The target was protein translation factor SUI1 homolog from Sulfurisphaera tokodaii.

Target sequence: MSDNLCGGLPPEICEQLNKEEQFIKIKVEKRRYGKEVTIIEGLSGSDVELKKIASELKSKLAAGGTVKNGKIELQGDHRERVKELLMKMGYPESNIIIIE

Starting nanobody, numbered sequentially along the chain: ELQLVESGGGLVQAGGSLTVSCAASGRVAAILFMAWSRQAPGKERELVAGIFRNGSLYYADTVKGRFTISRDNAKNTLYLQMNSLKPEDTAMYYCAAITPSEDPSKKFAIYWGQGTQVTVSG

Predicted complex (target, then binder):
């Protein structure tokens, strides 16, 4: 299979381009017993790719979490730190929205 | 309907410098990545340098330290400053831009300019 997706460009260019077109929302939901969960939506990768991103976030935040229904869920309110970490992973700040 | 027009190519002596430019018009807001590629006779097209919408840069190993890519967003113009030129830098230099694709079977579309010739004499 040729590199049709990226016009023959190196794979690292293709990976960054995929991040440029994703629009990410970060919000907090309240769950049972008043617990807060940070929800990350808009990542368009496979379950494998989302689990990789989630693992790095959980490690950096020292927080529990999971991938569910195409979204990353993290225990606690980590909205600002998640935005910072996603930016370090290459996601453009202009494409990341925190829902207050 | 994105159009790319290169300029600034020419003849230069080895060790010299040259800047090539690429003016973009049309659907420029959709551009995710702009780049310079080059093709010498009988060789495959080589990605030389690129700049992402977020400002991140790419350089091929063959040009690192000698070439500088930049973009003037107000003029929608991409520049490639080429220093310490060598005869092996002789090529047709093509401007490229990548946007999201309108074709559902593809994720990205690539647009090419007509090219500008850079000739480095020894």
């Amino acid at each position: 299979m040729s590199d049709n997706l990226c016009g023959g460009l190196p794979p690292e260019i293709c990976e960054q381009l995929n991040k440029e077109e994703q629009f990410i929302k970060i919000k907090v939901e309240k769950r049972r017993y008043g617990k807060e969960v940070t929800i990350i939506e808009g990542l368009s990768g496979s379950d494998v790719e989302l689990k990789k991103i989630a693992s790095e976030l959980k490690s950096k935040l020292a927080a529990g979490g999971t991938v569910k229904n195409g979204k990353i869920e993290l225990q606690g309110d980590h909205r600002e730190r998640v935005k910072e970490l996603l930016m370090k992973m290459g996601y453009p700040e202009s494409n990341i929205i925190i829902i207050e | 309907e994105l159009q790319l027009v290169e300029s600034g190519g020419g003849l230069v002596q080895a060790g010299g410098s040259l800047t090539v430019s690429c003016a973009a018009s049309g659907r420029v807001a959709a551009i995710l990545f702009m780049a310079w590629s080059r093709q010498a006779p009988g060789k495959e097209r080589e990605l030389v340098a690129g700049i992402f919408r977020n400002g991140s840069l790419y350089y091929a190993d063959t040009v690192k330290g000698r070439f500088t890519i930049s973009r003037d967003n107000a003029k929608n113009t991409l520049y490639l400053q080429m220093n310490s030129l060598k005869p092996e830098d002789t090529a047709m230099y093509y401007c490229a831009a990548i946007t999201p694709s309108e074709d559902p079977s593809k994720k990205f579309a690539i647009y090419w300019g007509q090219g500008t010739q850079v000739t480095v004499s020894g």

All structures and binding effects described here were computed, not measured, and would need confirmation by experiment.

## Step 1: R53Q and K107H

The variant assessed carried R53Q in CDR2 and K107H in CDR3, and its predicted binding was on par with that of the starting design, which remained the reference (the best design so far). Binder R53 had grazed target E20, while K107 had packed against and hydrogen-bonded to target N18. The variant could not be placed reliably, leaving the tie unexplained.

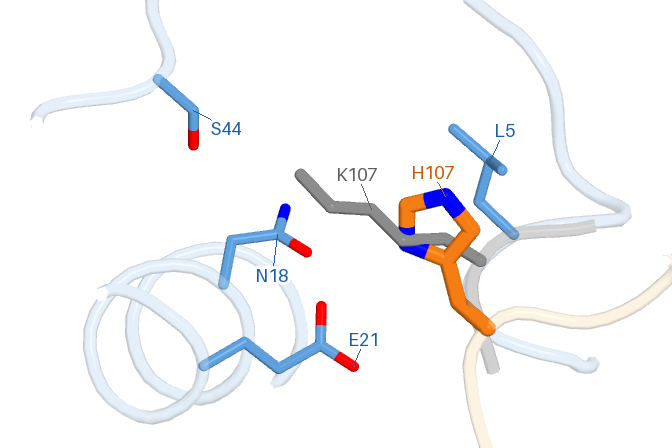
K107H with target L5, N18, E21 and S44, showing the old side chain in gray, the new one in orange and target residues in blue. Each close-up shows one of several predicted models, with close polar atoms joined by dashes; the text goes by what most predictions agree on, which may be fewer bonds.

## Step 2: K107L

The binder with K107L was predicted to underperform the reference and was dropped. Leucine lacks lysine's charge, and its side chain cannot hydrogen-bond to target N18. Lost polarity was a plausible cause, though there was no dependable pose to check.

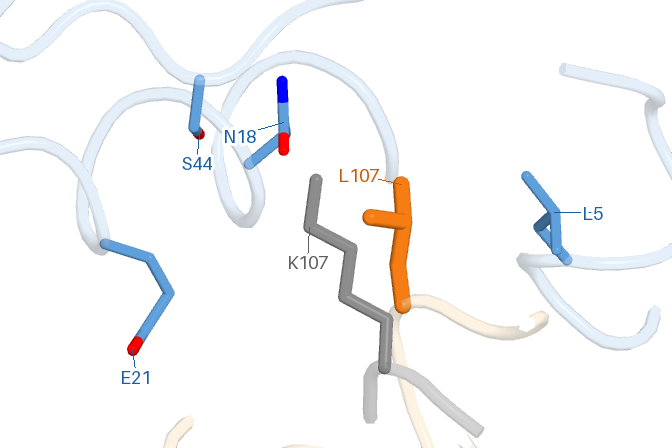
K107L with target L5, N18, E21 and S44.

## Step 3: F52L, Y58R and K107G

For F52L, Y58R and K107G together, the computed call was worse, so the reference stood. In CDR2, F52 had rested on target I13, Q16 and L17, and Y58 on target I13. Both rings were removed along with the lysine, and the binding mode became uncertain, so no single substitution could be blamed.

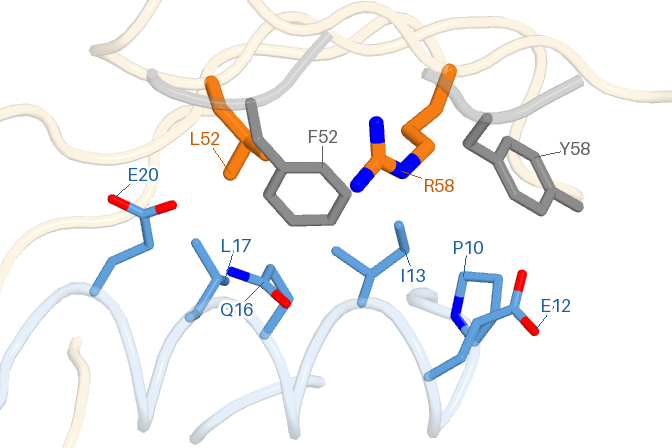
F52L and Y58R with target P10, E12, I13, Q16, L17 and E20.

## Step 4: F108W

Next assessed was F108W in CDR3, whose predicted binding was stronger than that of the reference, which it replaced. The phenylalanine had lain against target C6, L17, N18 and E21. Tryptophan exchanged C6 for C14 in that set and added a hydrogen bond to N18, suggesting that a larger ring with an NH donor suited this partly polar patch.

Elsewhere, binder K107 gained a salt bridge to target E21, and binder W112 a hydrogen bond to the backbone of target G7. Binder Y58 left target I13.

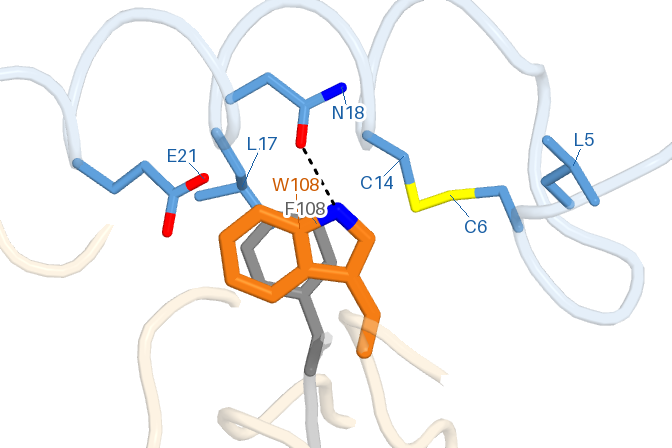
F108W with target L5, C6, C14, L17, N18 and E21.

## Step 5: F33V

With F33V in CDR1, the binder was expected to underperform the reference, and F33 was kept. Its ring had covered target L9 and I13. Valine was probably too short to reach these hydrophobic side chains, although no trustworthy pose emerged to confirm it.

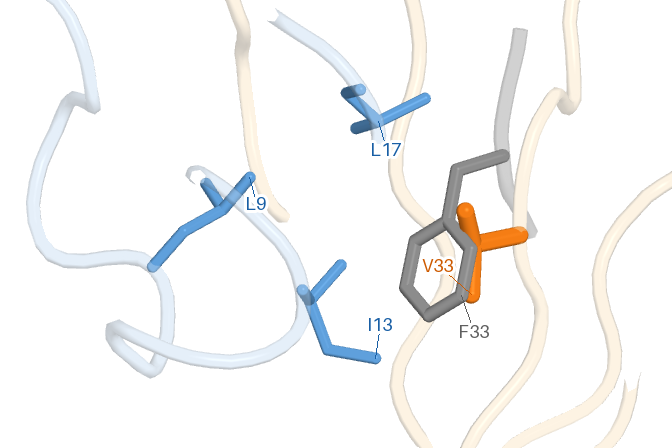
F33V with target L9, I13 and L17.

## Step 6: L32R, I98V and I110V

For L32R in CDR1 with I98V and I110V in CDR3, the computed call was no difference, and the reference stayed. Binder R32 traded leucine's contact with target L17 for a salt bridge to target E21. V98 kept target L17 but lost L9, and V110 kept target C6 while moving from G7 to L9. Binder K107 gave up its bonds to target N18 and E21 and hydrogen-bonded to target S44. Gains and losses may have cancelled.

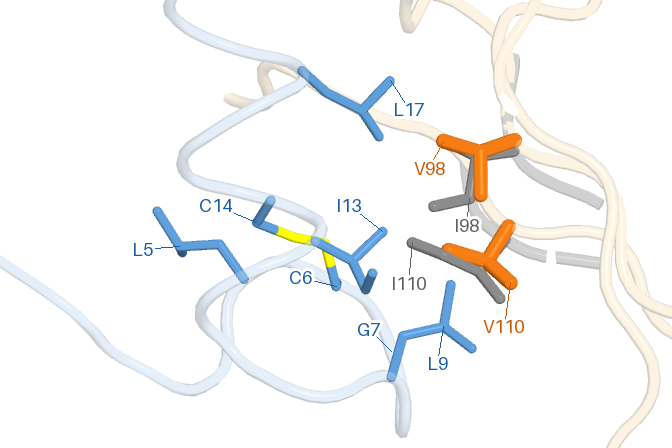
I110V and I98V with target residues including C6, G7, L9 and L17.

## Step 7: I110V

Assessed alone, I110V gave predicted binding on par with the reference and was not adopted. Isoleucine had contacted target C6 and G7, whereas valine contacted G7 and L9. Either branched side chain seemed to suit this target loop. Binder W108 also lost its hydrogen bond to target N18, suggesting that the bond was not essential.

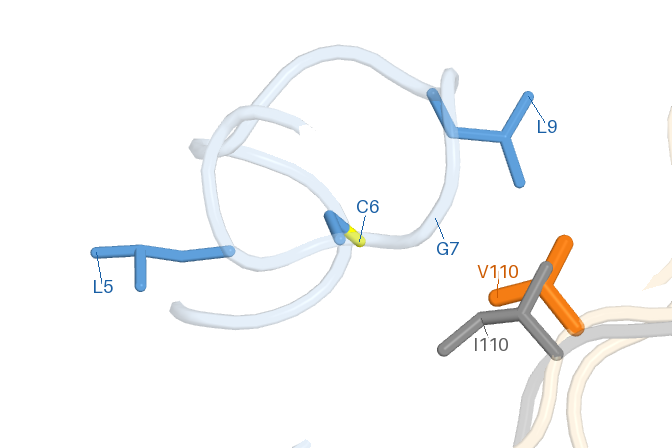
I110V with target L5, C6, G7 and L9.

## Step 8: L32R

The binder with L32R alone was predicted to outbind the reference slightly and took its place. Leucine's packing against target L17 again gave way to a salt bridge with target E21, while binder W108 lost its packing against target N18. A long, basic side chain plausibly suited the acidic end of this helix, though the benefit was small.

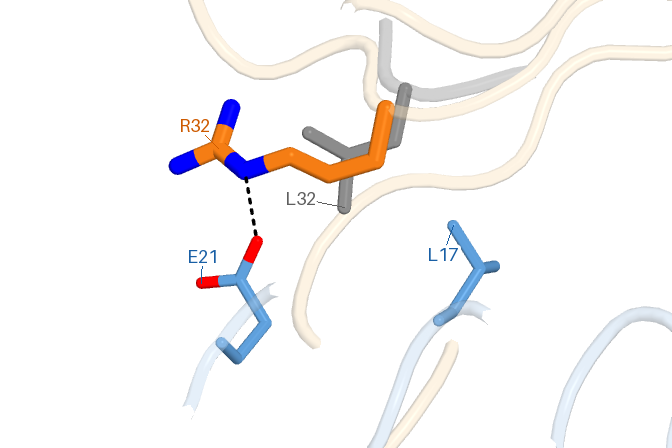
L32R with target L17 and E21.

## Step 9: K107L

For K107L, now alongside binder R32 and W108, the computed call was worse, and lysine stayed. Leucine left target N18 for the hydrophobic target L5, and the binder shifted. Binder F33 lost target L9, W108 lost target C14, and N54 lost its hydrogen bond to target E20. New packing by binder Y58 and W108 apparently did not compensate, suggesting that a polar residue at 107 helped keep the binder in register.

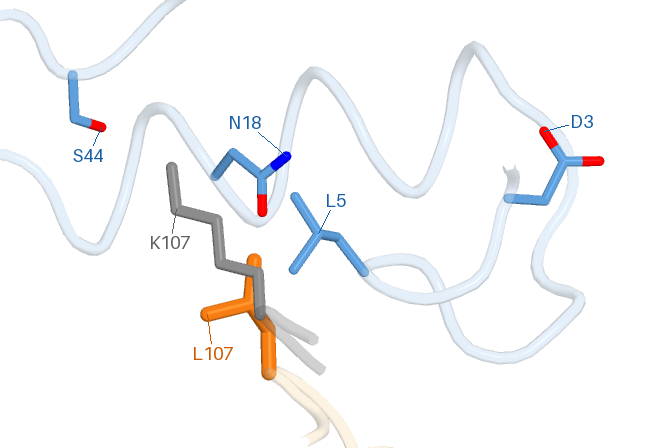
K107L with target D3, L5, N18 and S44.

## Step 10: R32H

The R32H variant came next, with modelled binding on par with the reference, which kept R32. Histidine only brushed target L17 and E20, and the salt bridge to target E21 disappeared. That bridge therefore seemed dispensable, perhaps because binder K107 now packed against E21 and framework R45 reached target M1.

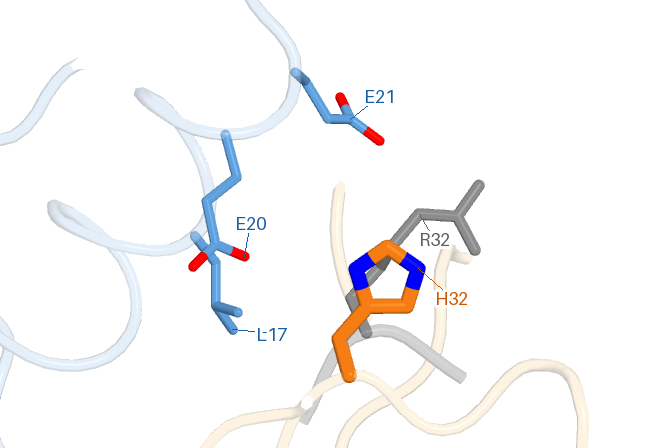
R32H with target L17, E20 and E21.

## Step 11: R32L, K107G and I110T

The binder with R32L, K107G and I110T was predicted to fall slightly short of the reference and was set aside. L32 could not form the salt bridge to target E21, and G107 lost hold of target N18. T110 hydrogen-bonded to the backbone of target C6 and lay against G7 and L9, while binder K106 formed a salt bridge with target D3. These gains may have softened the losses, but the effects could not be separated.

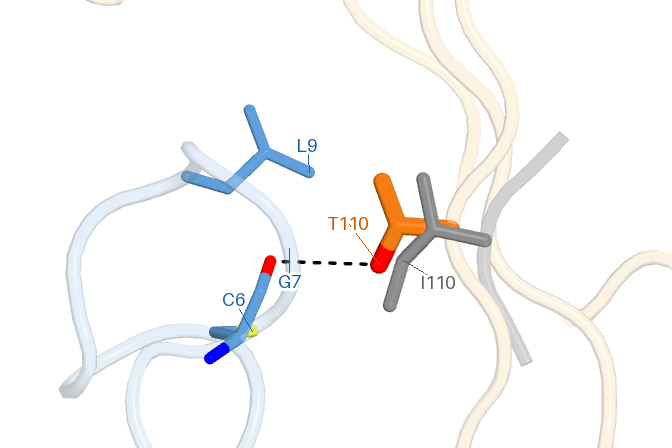
I110T with target C6, G7 and L9.

## Step 12: N54S and P100L

For N54S in CDR2 with P100L in CDR3, the computed call was better, and both entered the reference. Serine preserved asparagine's hydrogen bond to target E20 and added packing against target P92. L100 lightly touched target E21, where proline had made no lasting contact. Binder F52 also reached target E20, and Y58 regained target I13, although some CDR3 packing was lost. A closer CDR2 fit or a freer CDR3 backbone could have helped, but neither substitution was tested alone.

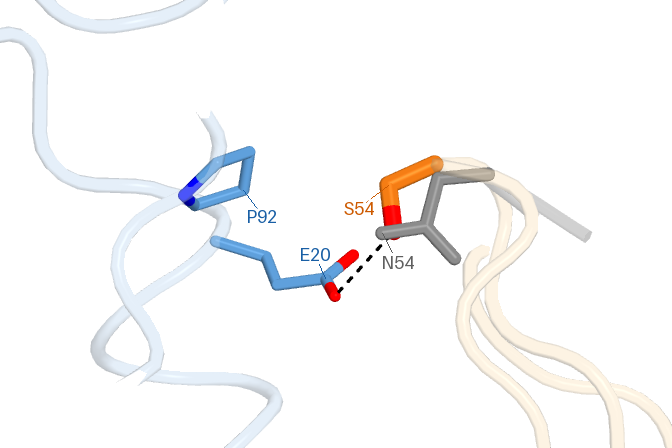
N54S with target E20 and P92.

## Step 13: S56K, I98V and K106Y

This variant combined S56K in CDR2 with I98V and K106Y in CDR3, and its predicted binding was slightly stronger, making it the reference. S56 had only skimmed target E20, whereas the longer lysine packed against and hydrogen-bonded to target Q16. V98 drew back from target L9 and L17, and neither residue at binder position 106 engaged the target consistently. Binder L100 settled against target E21, while F33 lost target L9. The gain could not be assigned to any one substitution.

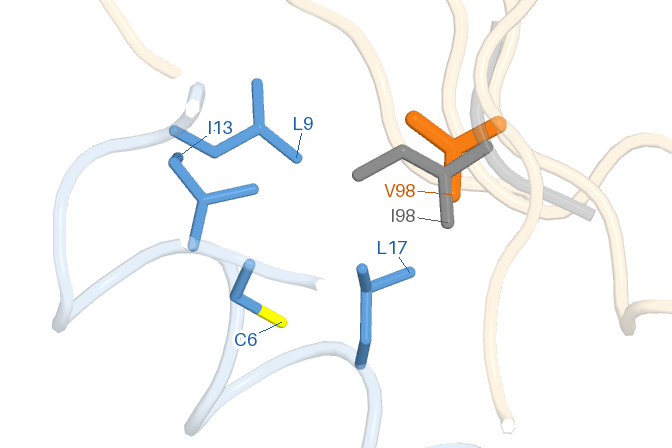
I98V with target C6, L9, I13 and L17.

## Step 14: R53N

The binder with R53N matched the reference in predicted binding, so R53 stayed. Both side chains only grazed target E20, consistent with a peripheral position. The hydrogen bonds from binder K56 to target Q16 and from binder K107 to target N18 vanished without evident cost, perhaps offset by new packing from binder F33, Y106 and W108.

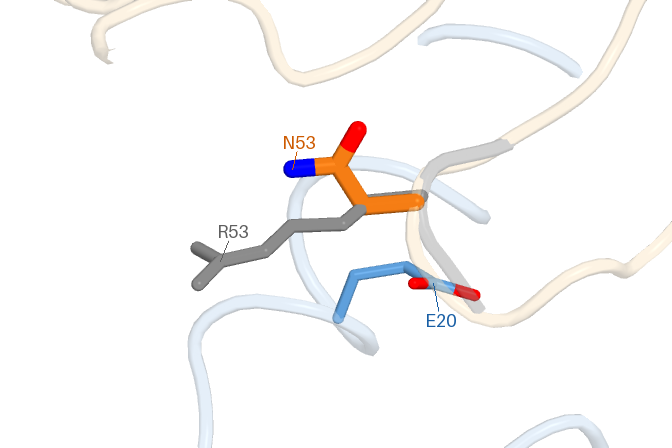
R53N with target E20.

## Step 15: F52N and V98I

For F52N with V98I, the computed call was far worse, and the pair was rejected. F52 had spanned target I13, Q16, L17 and E20, whereas asparagine only hydrogen-bonded to E20. Binder S54 lost its hydrogen bonding to that glutamate, and framework L47 lost target I13, while the restored I98 packed against target L9. Since earlier references had tolerated I98, loss of the ring was the likelier cause, though it was not isolated.

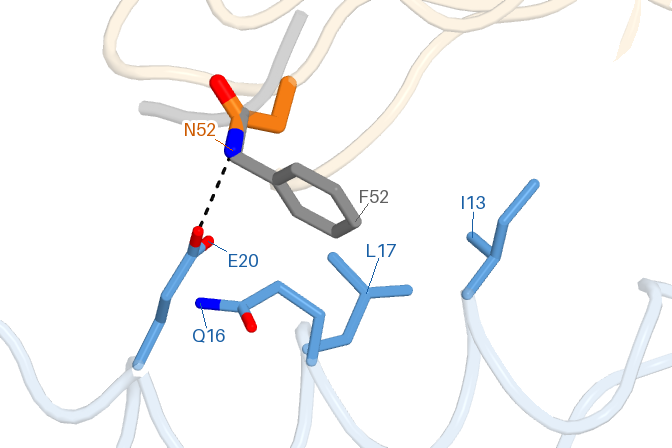
F52N with target I13, Q16, L17 and E20.

## The resulting design

The overall best design came from step 13: ELQLVESGGGLVQAGGSLTVSCAASGRVAAIRFMAWSRQAPGKERELVAGIFRSGKLYYADTVKGRFTISRDNAKNTLYLQMNSLKPEDTAMYYCAAVTLSEDPSYKWAIYWGQGTQVTVSG

It carried L32R, N54S, S56K, I98V, P100L, K106Y and F108W. Its predicted binding was far better than that of the starting design, with moderate confidence in the modelled interface.

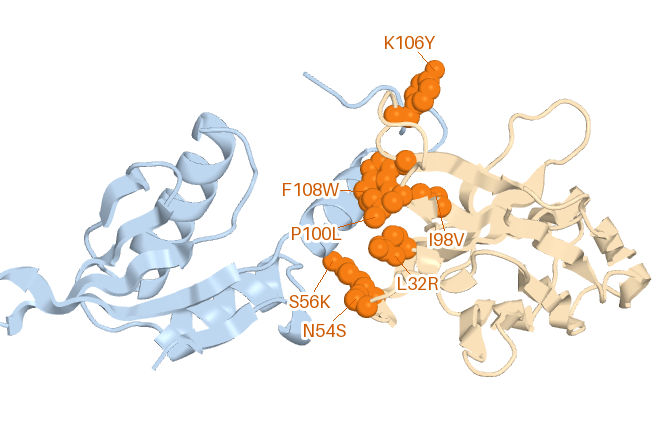
The whole final complex, with the target in pale blue, the binder in pale orange and side chains that differ from the start as orange spheres.

## What the predictions favored

The predictions favored aromatic coverage of the target's helical face around I13 and L17, supplied by binder F33, F52 and W108. Tryptophan at 108 gave the clearest gain from a single substitution. Binder L47 and Y58 added packing on target I13, and either isoleucine or valine at 110 served the neighboring target loop.

Around this core, the favored design paired binder R32 with target E21, S54 with target E20, K56 with target Q16 and K107 with target N18. Histidine did about as well at 32, and position 53 tolerated asparagine. S54, K56, V98, L100 and Y106 were supported only in combinations.

The changes to avoid, on these predictions, were leucine at binder position 107 and smaller, non-aromatic residues at 33 or 52, with the evidence at 52 coming only from combined substitutions. Glycine at 107 likewise appeared only in weaker combinations. The preferred binder kept its rings on the helix and a polar side chain at 107.